Side chains at the interface of a nanobody and human FAM136A

The target is human FAM136A: AELQQLRVQEAVESMVKSLERENIRKMQGLMFRCSASCCEDSQASMKQVHQCIERCHVPLAQAQALVTSELEKFQDRLARCTMHCNDKAKDSIDAGSKELQVKQQLDSCVTKCVDDHMHLIPTMTKKMKEALLSIGK

The starting binder is a nanobody of 119 residues: EVQLVESGGGLVQAGGSLRLSCAASGFTSDLYYMYWYRQAPGKQRVVVASIDLFGSAKYSNSVKGRFTISRDNAKNTVYLQMNSLKPEDTAVYYCARRDLADLVYEYHWGQGTQVTVSS

Predicted starting complex, target first:
């Protein structure tokens, strides 16, 4: 379980770092340049400048929400899989199976959950990068 | 082991302000949500504010404009600045954390800090 936890943590963190470096950071730069342009109109009212700056933040906010939502969906799917493994282990204990055998079965079940979901990360990353590019349009 | 410790609660008059702190220790992931929940006497525990992994904050309608959640990554601490306090804000306030890279869906809770707002 601890080994599988580390595998997932490292993979998801690597994916998020890639998305931040390649996509989110560029959008953040665009947001600041957009905001700076809002301040250049000497004839705009204070309210108009504020509203202009608020509009500049929308694409970045949408991008961050997309990444957060996809991570939540991924965690929910993985957690349901591991919860099923835990339920099976409890059933085996209740049926009188030996502790070592139950631990081995639980470890195998969790490993399969992680392996299956780790295979989804490259496709998930590609889908998110494509969606992030379309937000800027 | 992982731990969340709230502080900053107390008694304050209506219209006053308090700043709650939530110090986190033992956590290894950078991918997490932090929340402030409150539980008024006889009521269920409800979320009042959250901050996501990018630092974006959300608030319940009952506290929007009066409360501000913030994060200090250097101190592993999350704050709740509570302004214009009302008697209905009286509750035990809990911080909570959800790690997005965990194998099990689980919230980690602090023990809570009492906030009492008198008229």
């Amino acid at each position: 379980a601890e080994l599988q936890q580390l595998r997932v943590q490292e993979a998801v963190e690597s994916m998020v770092k890639s998305l931040e470096r390649e996509n989110i950071r560029k959008m953040q730069g665009l947001m600041f340049r957009c905001s700076a342009s809002c301040c250049e109109d000497s004839q705009a009212s204070m309210k108009q400048v504020h509203q202009c700056i608020e509009r500049c933040h929308v694409p970045l906010a949408q991008a961050q929400a997309l990444v957060t939502s996809e991570l939540e969906k991924f965690q929910d799917r993985l957690a349901r899989c591991t919860m099923h493994c835990n339920d099976k282990a409890k059933d085996s204990i209740d049926a009188g199976s030996k502790e070592l055998q139950v631990k081995q079965q639980l470890d195998s079940c969790v490993t399969k959950c992680v392996d299956d979901h780790m295979h989804l990360i490259p496709t998930m990353t590609k889908k998110m990068k494509e969606a992030l590019l379309s937000i800027g349009k | 082991e992982v731990q969340l410790v709230e502080s900053g609660g107390g008694l304050v008059q209506a219209g006053g302000s308090l700043r709650l702190s939530c110090a986190a220790s033992g956590f290894t992931s950078d991918l997490y949500y932090m929340y402030w929940y409150r539980q008024a006497p006889g009521k269920q525990r409800v979320v009042v504010a959250s901050i996501d992994l990018f630092g974006s904050a959300k608030y319940s309608n009952s506290v929007k404009g009066r409360f501000t959640i913030s994060r200090d990554n250097a101190k592993n601490t999350v704050y709740l600045q509570m302004n214009s306090l009302k008697p209905e804000d009286t509750a035990v306030y809990y911080c909570a954390r959800r790690d997005l890279a965990d194998l099990v869906y689980e919230y980690h809770w602090g023990q809570g800090t009492q906030v009492t707002v008198s008229s």

The site is almost entirely helical. From the binder's CDR1 loop, T28 hydrogen bonds to target Q9, L31 rests against target V12, E13 and V16, and Y33 bonds to target E72. In CDR2, L53 and F54 cover target Q64, V67 and T68. CDR3 spans both stretches of the target, reaching Q4, Q5, V8 and Q9 on one side and L71, Q75, L78 and T82 on the other.

All structures and outcomes here are model predictions, not experimental results. Numbering runs sequentially along each chain and follows no antibody scheme, and residues belong to the binder unless marked as the target's. Each design is built on and compared with the current lead, the best design so far, which at first is the starting binder.

The first design carries D102G in CDR3, and its predicted grip on the target is unchanged. Aspartate hydrogen bonds to target Q5, whereas glycine has no side chain and only grazes the surface. That bond appears dispensable in this setting. A tie does not replace the current lead, so the mutation is set aside.

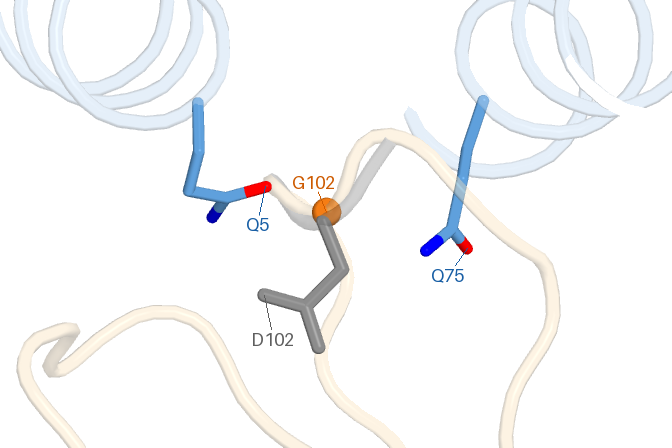
D102G beside target Q5 and Q75, with the old side chain in gray, the new one in orange and target residues in blue. In every panel, a dashed line is a polar contact in that particular model; the text goes by what most predictions agree on, which may be fewer bonds.

With T28N in CDR1, computed binding strength is level with the current lead. Threonine hydrogen bonds to target Q9, and asparagine holds the same partner through a backbone bond. One polar link plausibly stands in for the other, and T28 stays.

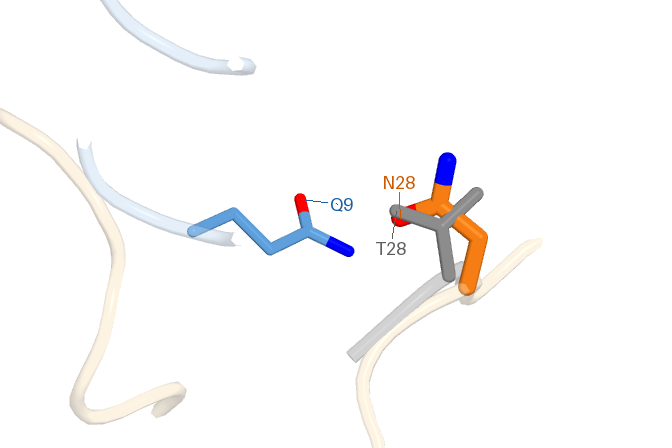
T28N with target Q9.

In terms of predicted binding, S29T in CDR1 is a step backward. Serine only brushes target Q9 and E13, and threonine makes no lasting contact. New interactions form elsewhere, including a bond from Y32 to target E13, but L31 leaves target V12, E13 and V16. The added methyl group may shift the loop at the expense of that largely hydrophobic contact. Serine is retained.

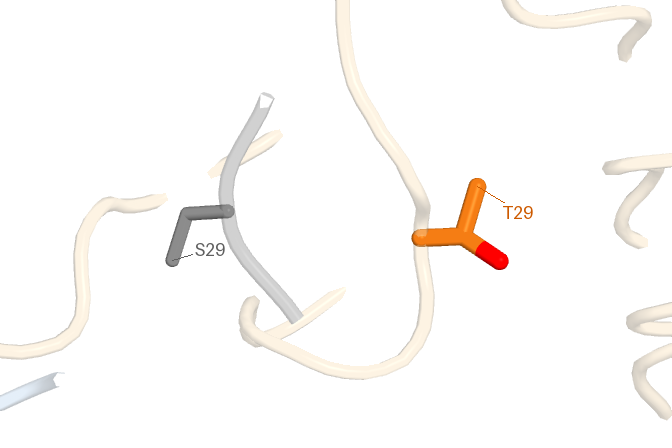
S29T, with the old binder laid onto the new pose and no target residue close enough to draw.

Together, the CDR3 mutations A101S, D102S and Y105V boost predicted affinity. S101 keeps alanine's contact with target Q9 and adds a backbone hydrogen bond to target Q5. S102 gives up aspartate's bond to target Q5 and bonds to target Q75, while V105 settles against that same glutamine, which tyrosine only skimmed. The loop seems better seated, though this comparison cannot divide the credit. The design becomes the current lead.

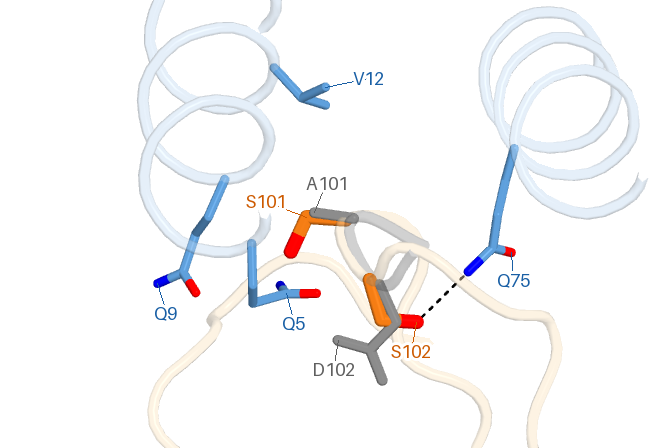
A101S and D102S with target Q5, Q9, V12 and Q75.

The modelled effect of D99L in CDR3 is a large drop in target engagement. The backbone bond to target Q75 survives, so the local contact does not explain the result. Farther away, F27 gains contacts while Y33 loses its hold on target E72. Aspartate may help maintain the arrangement of the loops, and it is kept.

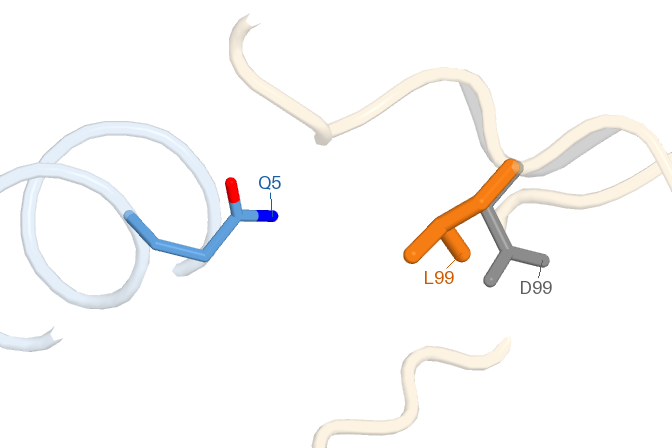
D99L with target Q5.

Altering CDR2 by L53V leaves the expected grip about as it was. The shorter valine scarcely reaches target T68, which leucine lies against, and D52 and F54 also lose that partner. New contacts from S29 to target Q9 and E13, and from F54 to target I24, may compensate. The current lead stands.

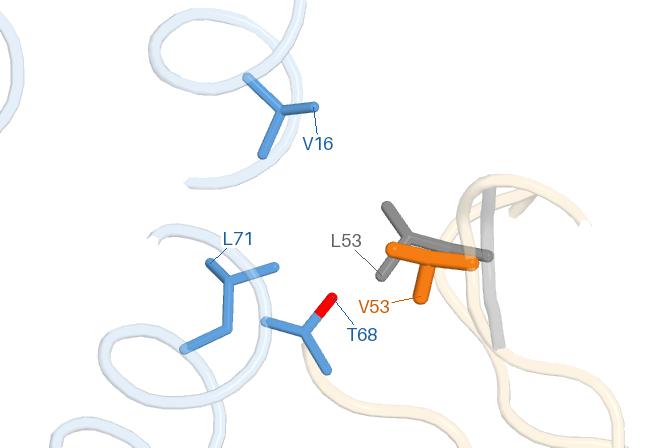
L53V with target V16, T68 and L71.

Predicted binding strength for the CDR3 variant L100W is far lower than for the current lead. Leucine sits against target L71 and E72. Tryptophan touches target T68 and L71 and adds a backbone bond to target Q75, but Y33 is parted from target E72. The large ring probably crowds its neighbors, showing how a residue can find new contacts while the interface as a whole suffers. L100 stays.

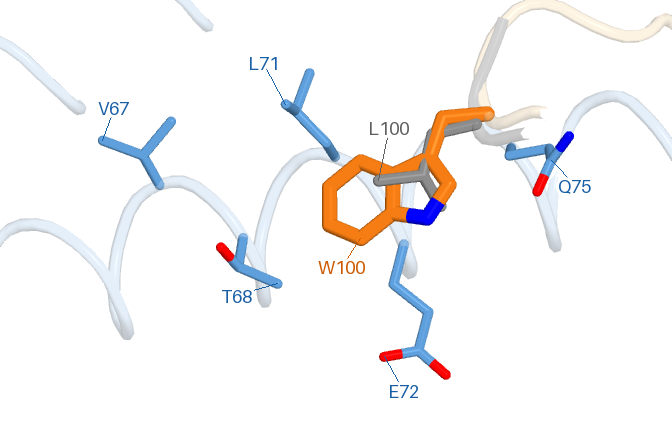
L100W with target V67, T68, L71, E72 and Q75.

Combining T28W in CDR1 with S101L and V105Y in CDR3 is a large setback for predicted binding. Each new side chain reaches farther: W28 to target Q5, L101 to target V12 and E13, and Y105 to target D76 and A79 in place of Q75. Meanwhile R98 loses its salt bridge to target D76, and D52 and F54 come off target T68. The added bulk may disturb the fit, but no single mutation can be blamed, and none is kept.

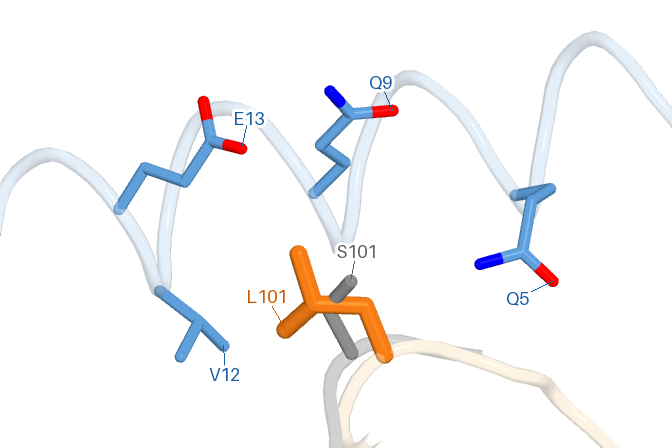
S101L with target Q5, Q9, V12 and E13.

The S102D mutation, which restores the starting residue, slightly raises predicted affinity. Aspartate keeps the backbone bond to target Q75 and trades serine's side-chain bond to that residue for one to target Q5. Linking the two target stretches may help a little, although the earlier tie with glycine argues against a major role. This design becomes the current lead. It differs from the start only by A101S and Y105V, so the earlier gain does not require S102.

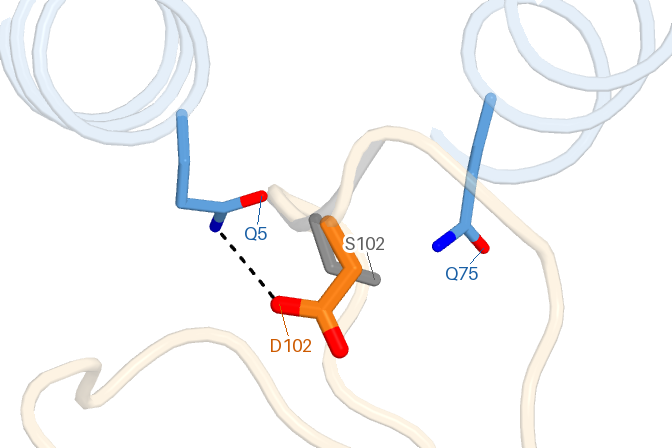
S102D with target Q5 and Q75.

With V105H, modelled engagement of the target is reduced. Valine leans on target Q75, whereas histidine hydrogen bonds to target D76 and lies against it and target A79. Both Y33 and L100 lose close packing with target E72. As with tyrosine, a larger residue here reaches toward target D76, and its new bond apparently does not repay the changes around it. Valine remains.

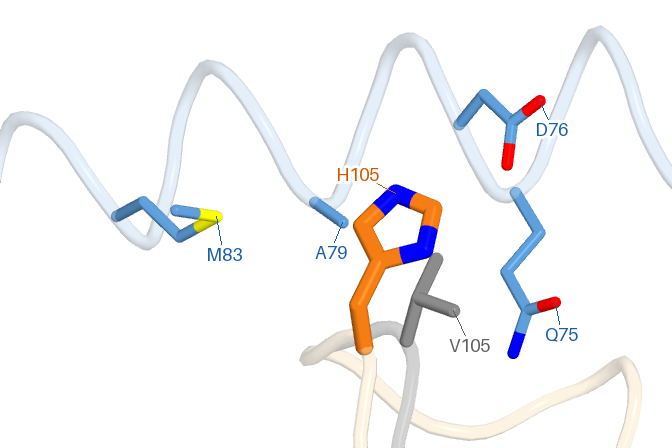
V105H with target Q75, D76, A79 and M83.

The binder is next altered by S101P, and its predicted grip loosens. Proline preserves the backbone bond to target Q5 and extends the contact from target Q9 to V8 and V12. However, R98 loses its bond to target Q75, and D30 comes near the like charge of target E13. Proline restricts the backbone and may force small, costly adjustments across the interface. It is not carried forward.

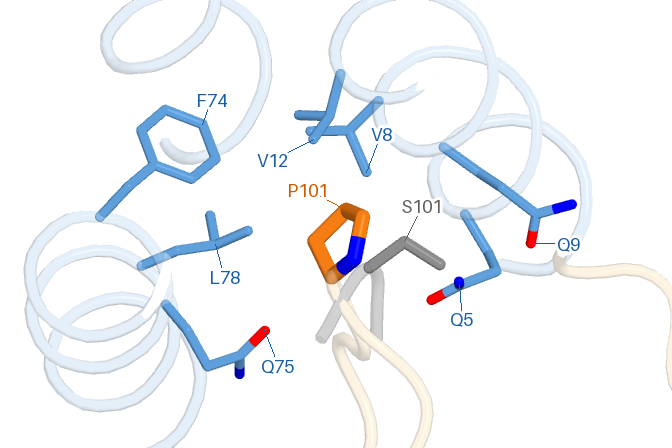
S101P with target Q5, V8, Q9, V12, F74, Q75 and L78.

For the design combining L53Y, L100N and L103Y, computed binding strength is far below the current lead. Y53 exchanges target T68 for V16 and L71, and N100 keeps target L71 but lets go of E72. Y103 leaves target V8, reaches target L78 and V110, and bonds to the backbone of target A1. Placing polar groups where leucines meet hydrophobic surface may be costly, since such groups must shed water to fit. The separate effects cannot be resolved, and all three mutations are dropped.

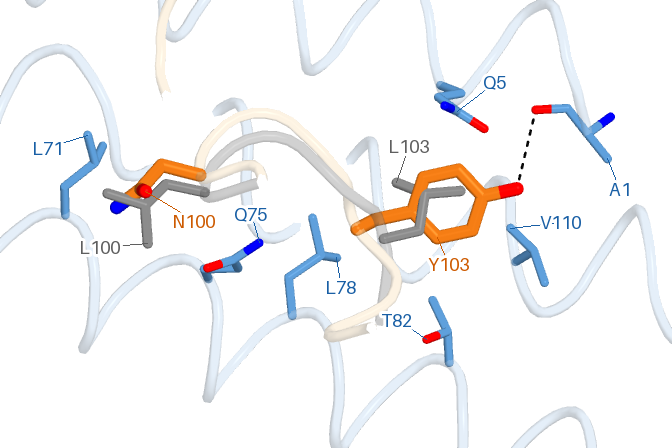
L103Y and L100N with target A1, Q5, L71, Q75, L78, T82 and V110.

For predicted binding, L31M in CDR1 is neither a gain nor a loss. Methionine covers target V12, E13 and V16 just as leucine does. This patch seems to accept either hydrophobic side chain, as their similar size would suggest, and the current lead keeps L31.

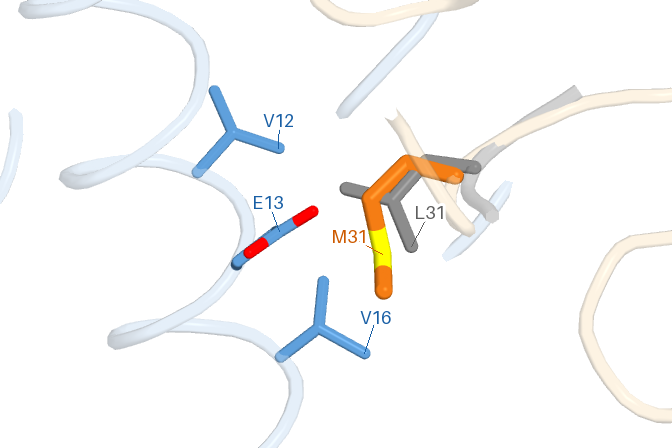
L31M with target V12, E13 and V16.

The S101T mutation leaves expected affinity about the same. Threonine retains the backbone bond to target Q5 and the contact with target Q9, and also touches target V12. Small hydroxyl-bearing residues both appear to fit here, but the extra reach brings no net benefit. Serine stays.

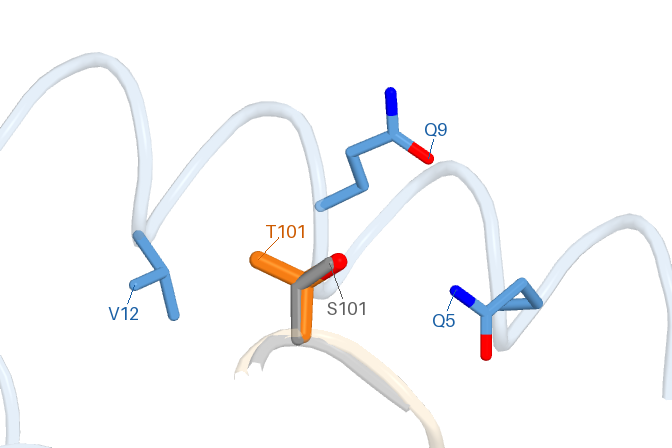
S101T with target Q5, Q9 and V12.

The effect of L103Q in CDR3 is weaker modelled engagement. Glutamine keeps the backbone bonds to target Q5 and T82 and touches target L78, but loses leucine's contacts with target Q4 and V8. Bonds from T28 to target Q9 and from Y33 to target E72 also disappear. An amide is probably a poor match for the nonpolar surroundings of target V8 and L78, so leucine looks the better fit and remains in the current lead.

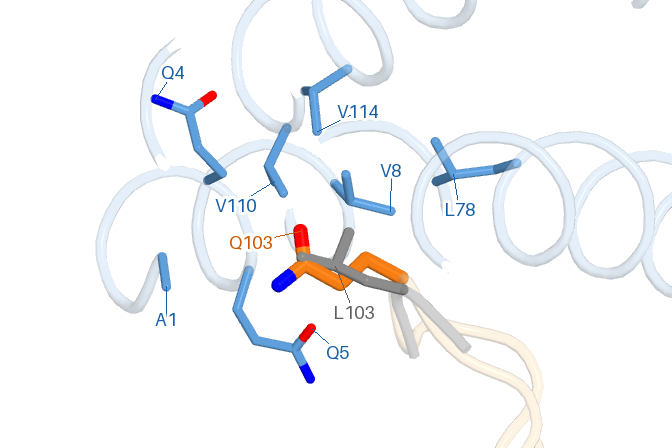
L103Q with target A1, Q4, Q5, V8, L78, V110 and V114.

Changing CDR2 by L53F tightens the predicted grip. Phenylalanine keeps leucine's contact with target T68 and extends to target L71. Y33 also gains target T68, although L100 loses target E72. The ring plausibly covers hydrophobic surface beyond the reach of leucine or valine. Tyrosine reached target L71 too, but its companion mutations obscure its own effect. The L53F design becomes the current lead.

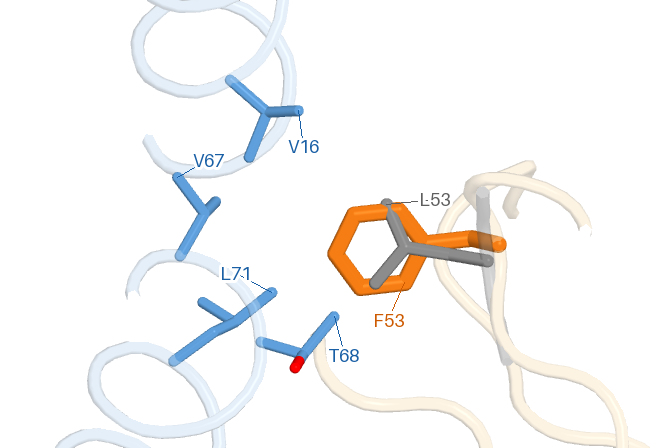
L53F with target V16, V67, T68 and L71.

Computed binding strength for the CDR1 variant Y33L is on a par with the current lead. Leucine still lies against target T68 and E72 but cannot make tyrosine's hydrogen bond. New bonds from D52 to target T68 and from R98 to the backbone of target E72 may offset the loss. This tie cautions against blaming earlier setbacks on the Y33 bond alone. Tyrosine is retained.

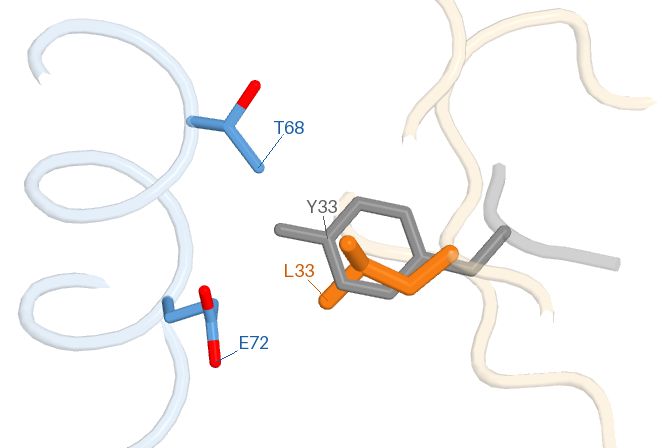
Y33L with target T68 and E72.

In terms of expected binding, V104M in CDR3 makes no clear difference. The backbone bond to target Q75 persists, and the longer side chain reaches target T82 and M83. The cost of ordering a flexible methionine may cancel what the added contact offers. The current lead is unchanged.

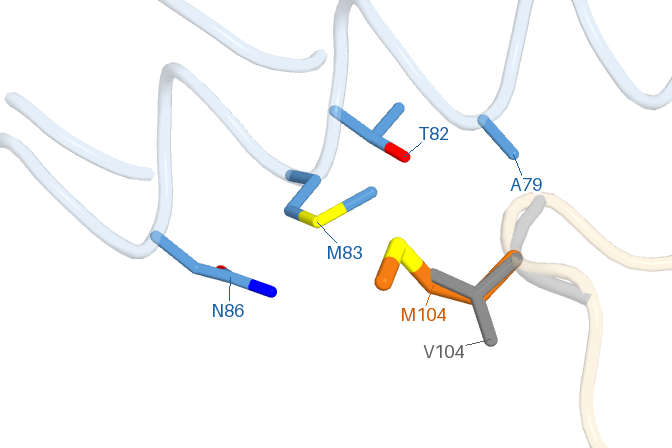
V104M with target A79, T82, M83 and N86.

Made together, S101P, V104T and V105K compromise predicted affinity. P101 spreads onto target V8, V12 and F74, T104 lacks valine's backbone bond to target Q75, and K105 adds a salt bridge to target D76. As with proline alone, R98 loses its bond to target Q75. Proline is therefore a likely contributor, while the effects of the other two mutations remain uncertain. None is adopted.

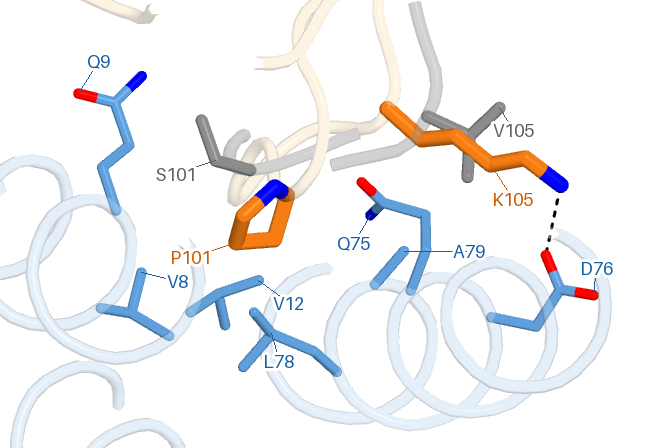
S101P and V105K with target V8, Q9, V12, Q75, D76, L78 and A79.

The best design of the series carries L53F, A101S and Y105V. It is predicted to bind far better than the start, and its interface is modelled with confidence.

Its sequence is: EVQLVESGGGLVQAGGSLRLSCAASGFTSDLYYMYWYRQAPGKQRVVVASIDFFGSAKYSNSVKGRFTISRDNAKNTVYLQMNSLKPEDTAVYYCARRDLSDLVVEYHWGQGTQVTVSS

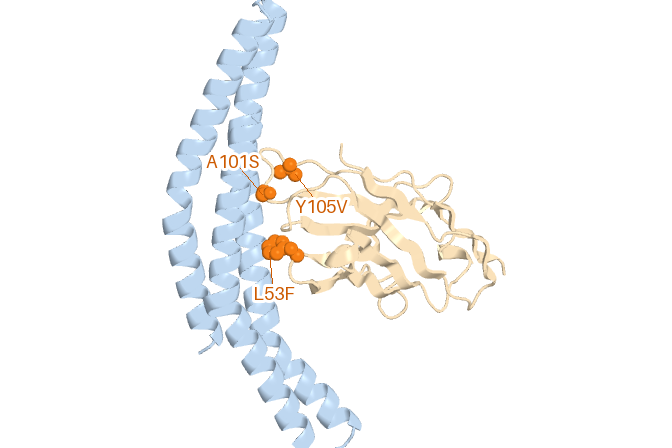
The whole final complex, with the target in pale blue, the binder in pale orange and the side chains that differ from the start as orange spheres.

Against this target, the predictions favor a binder whose CDR3 ties target Q5 to Q75, largely through backbone hydrogen bonds, with hydrophobic side chains around that polar network. Leucine suits position 103 beside target V8 and position 100 against target L71. Phenylalanine at 53 spans target T68 and L71, next to F54 on target Q64, V67 and T68, and leucine or methionine at 31 covers target V12 and V16. Within CDR3, the favored designs have serine or threonine at 101, a compact valine at 105, aspartate at 99, and R98 paired with target Q75 and D76. Aspartate has a slight edge over serine at 102, while asparagine at 28, leucine at 33 and methionine at 104 are tolerated without gain.

The predictions argue against threonine at 29, leucine at 99, tryptophan at 100, proline at 101, glutamine at 103 and histidine at 105, and against enlarging positions 28, 101 and 105 together. They favor added bulk at 53, where it reaches hydrophobic surface, and side chains in CDR3 that leave the loop's existing fit undisturbed.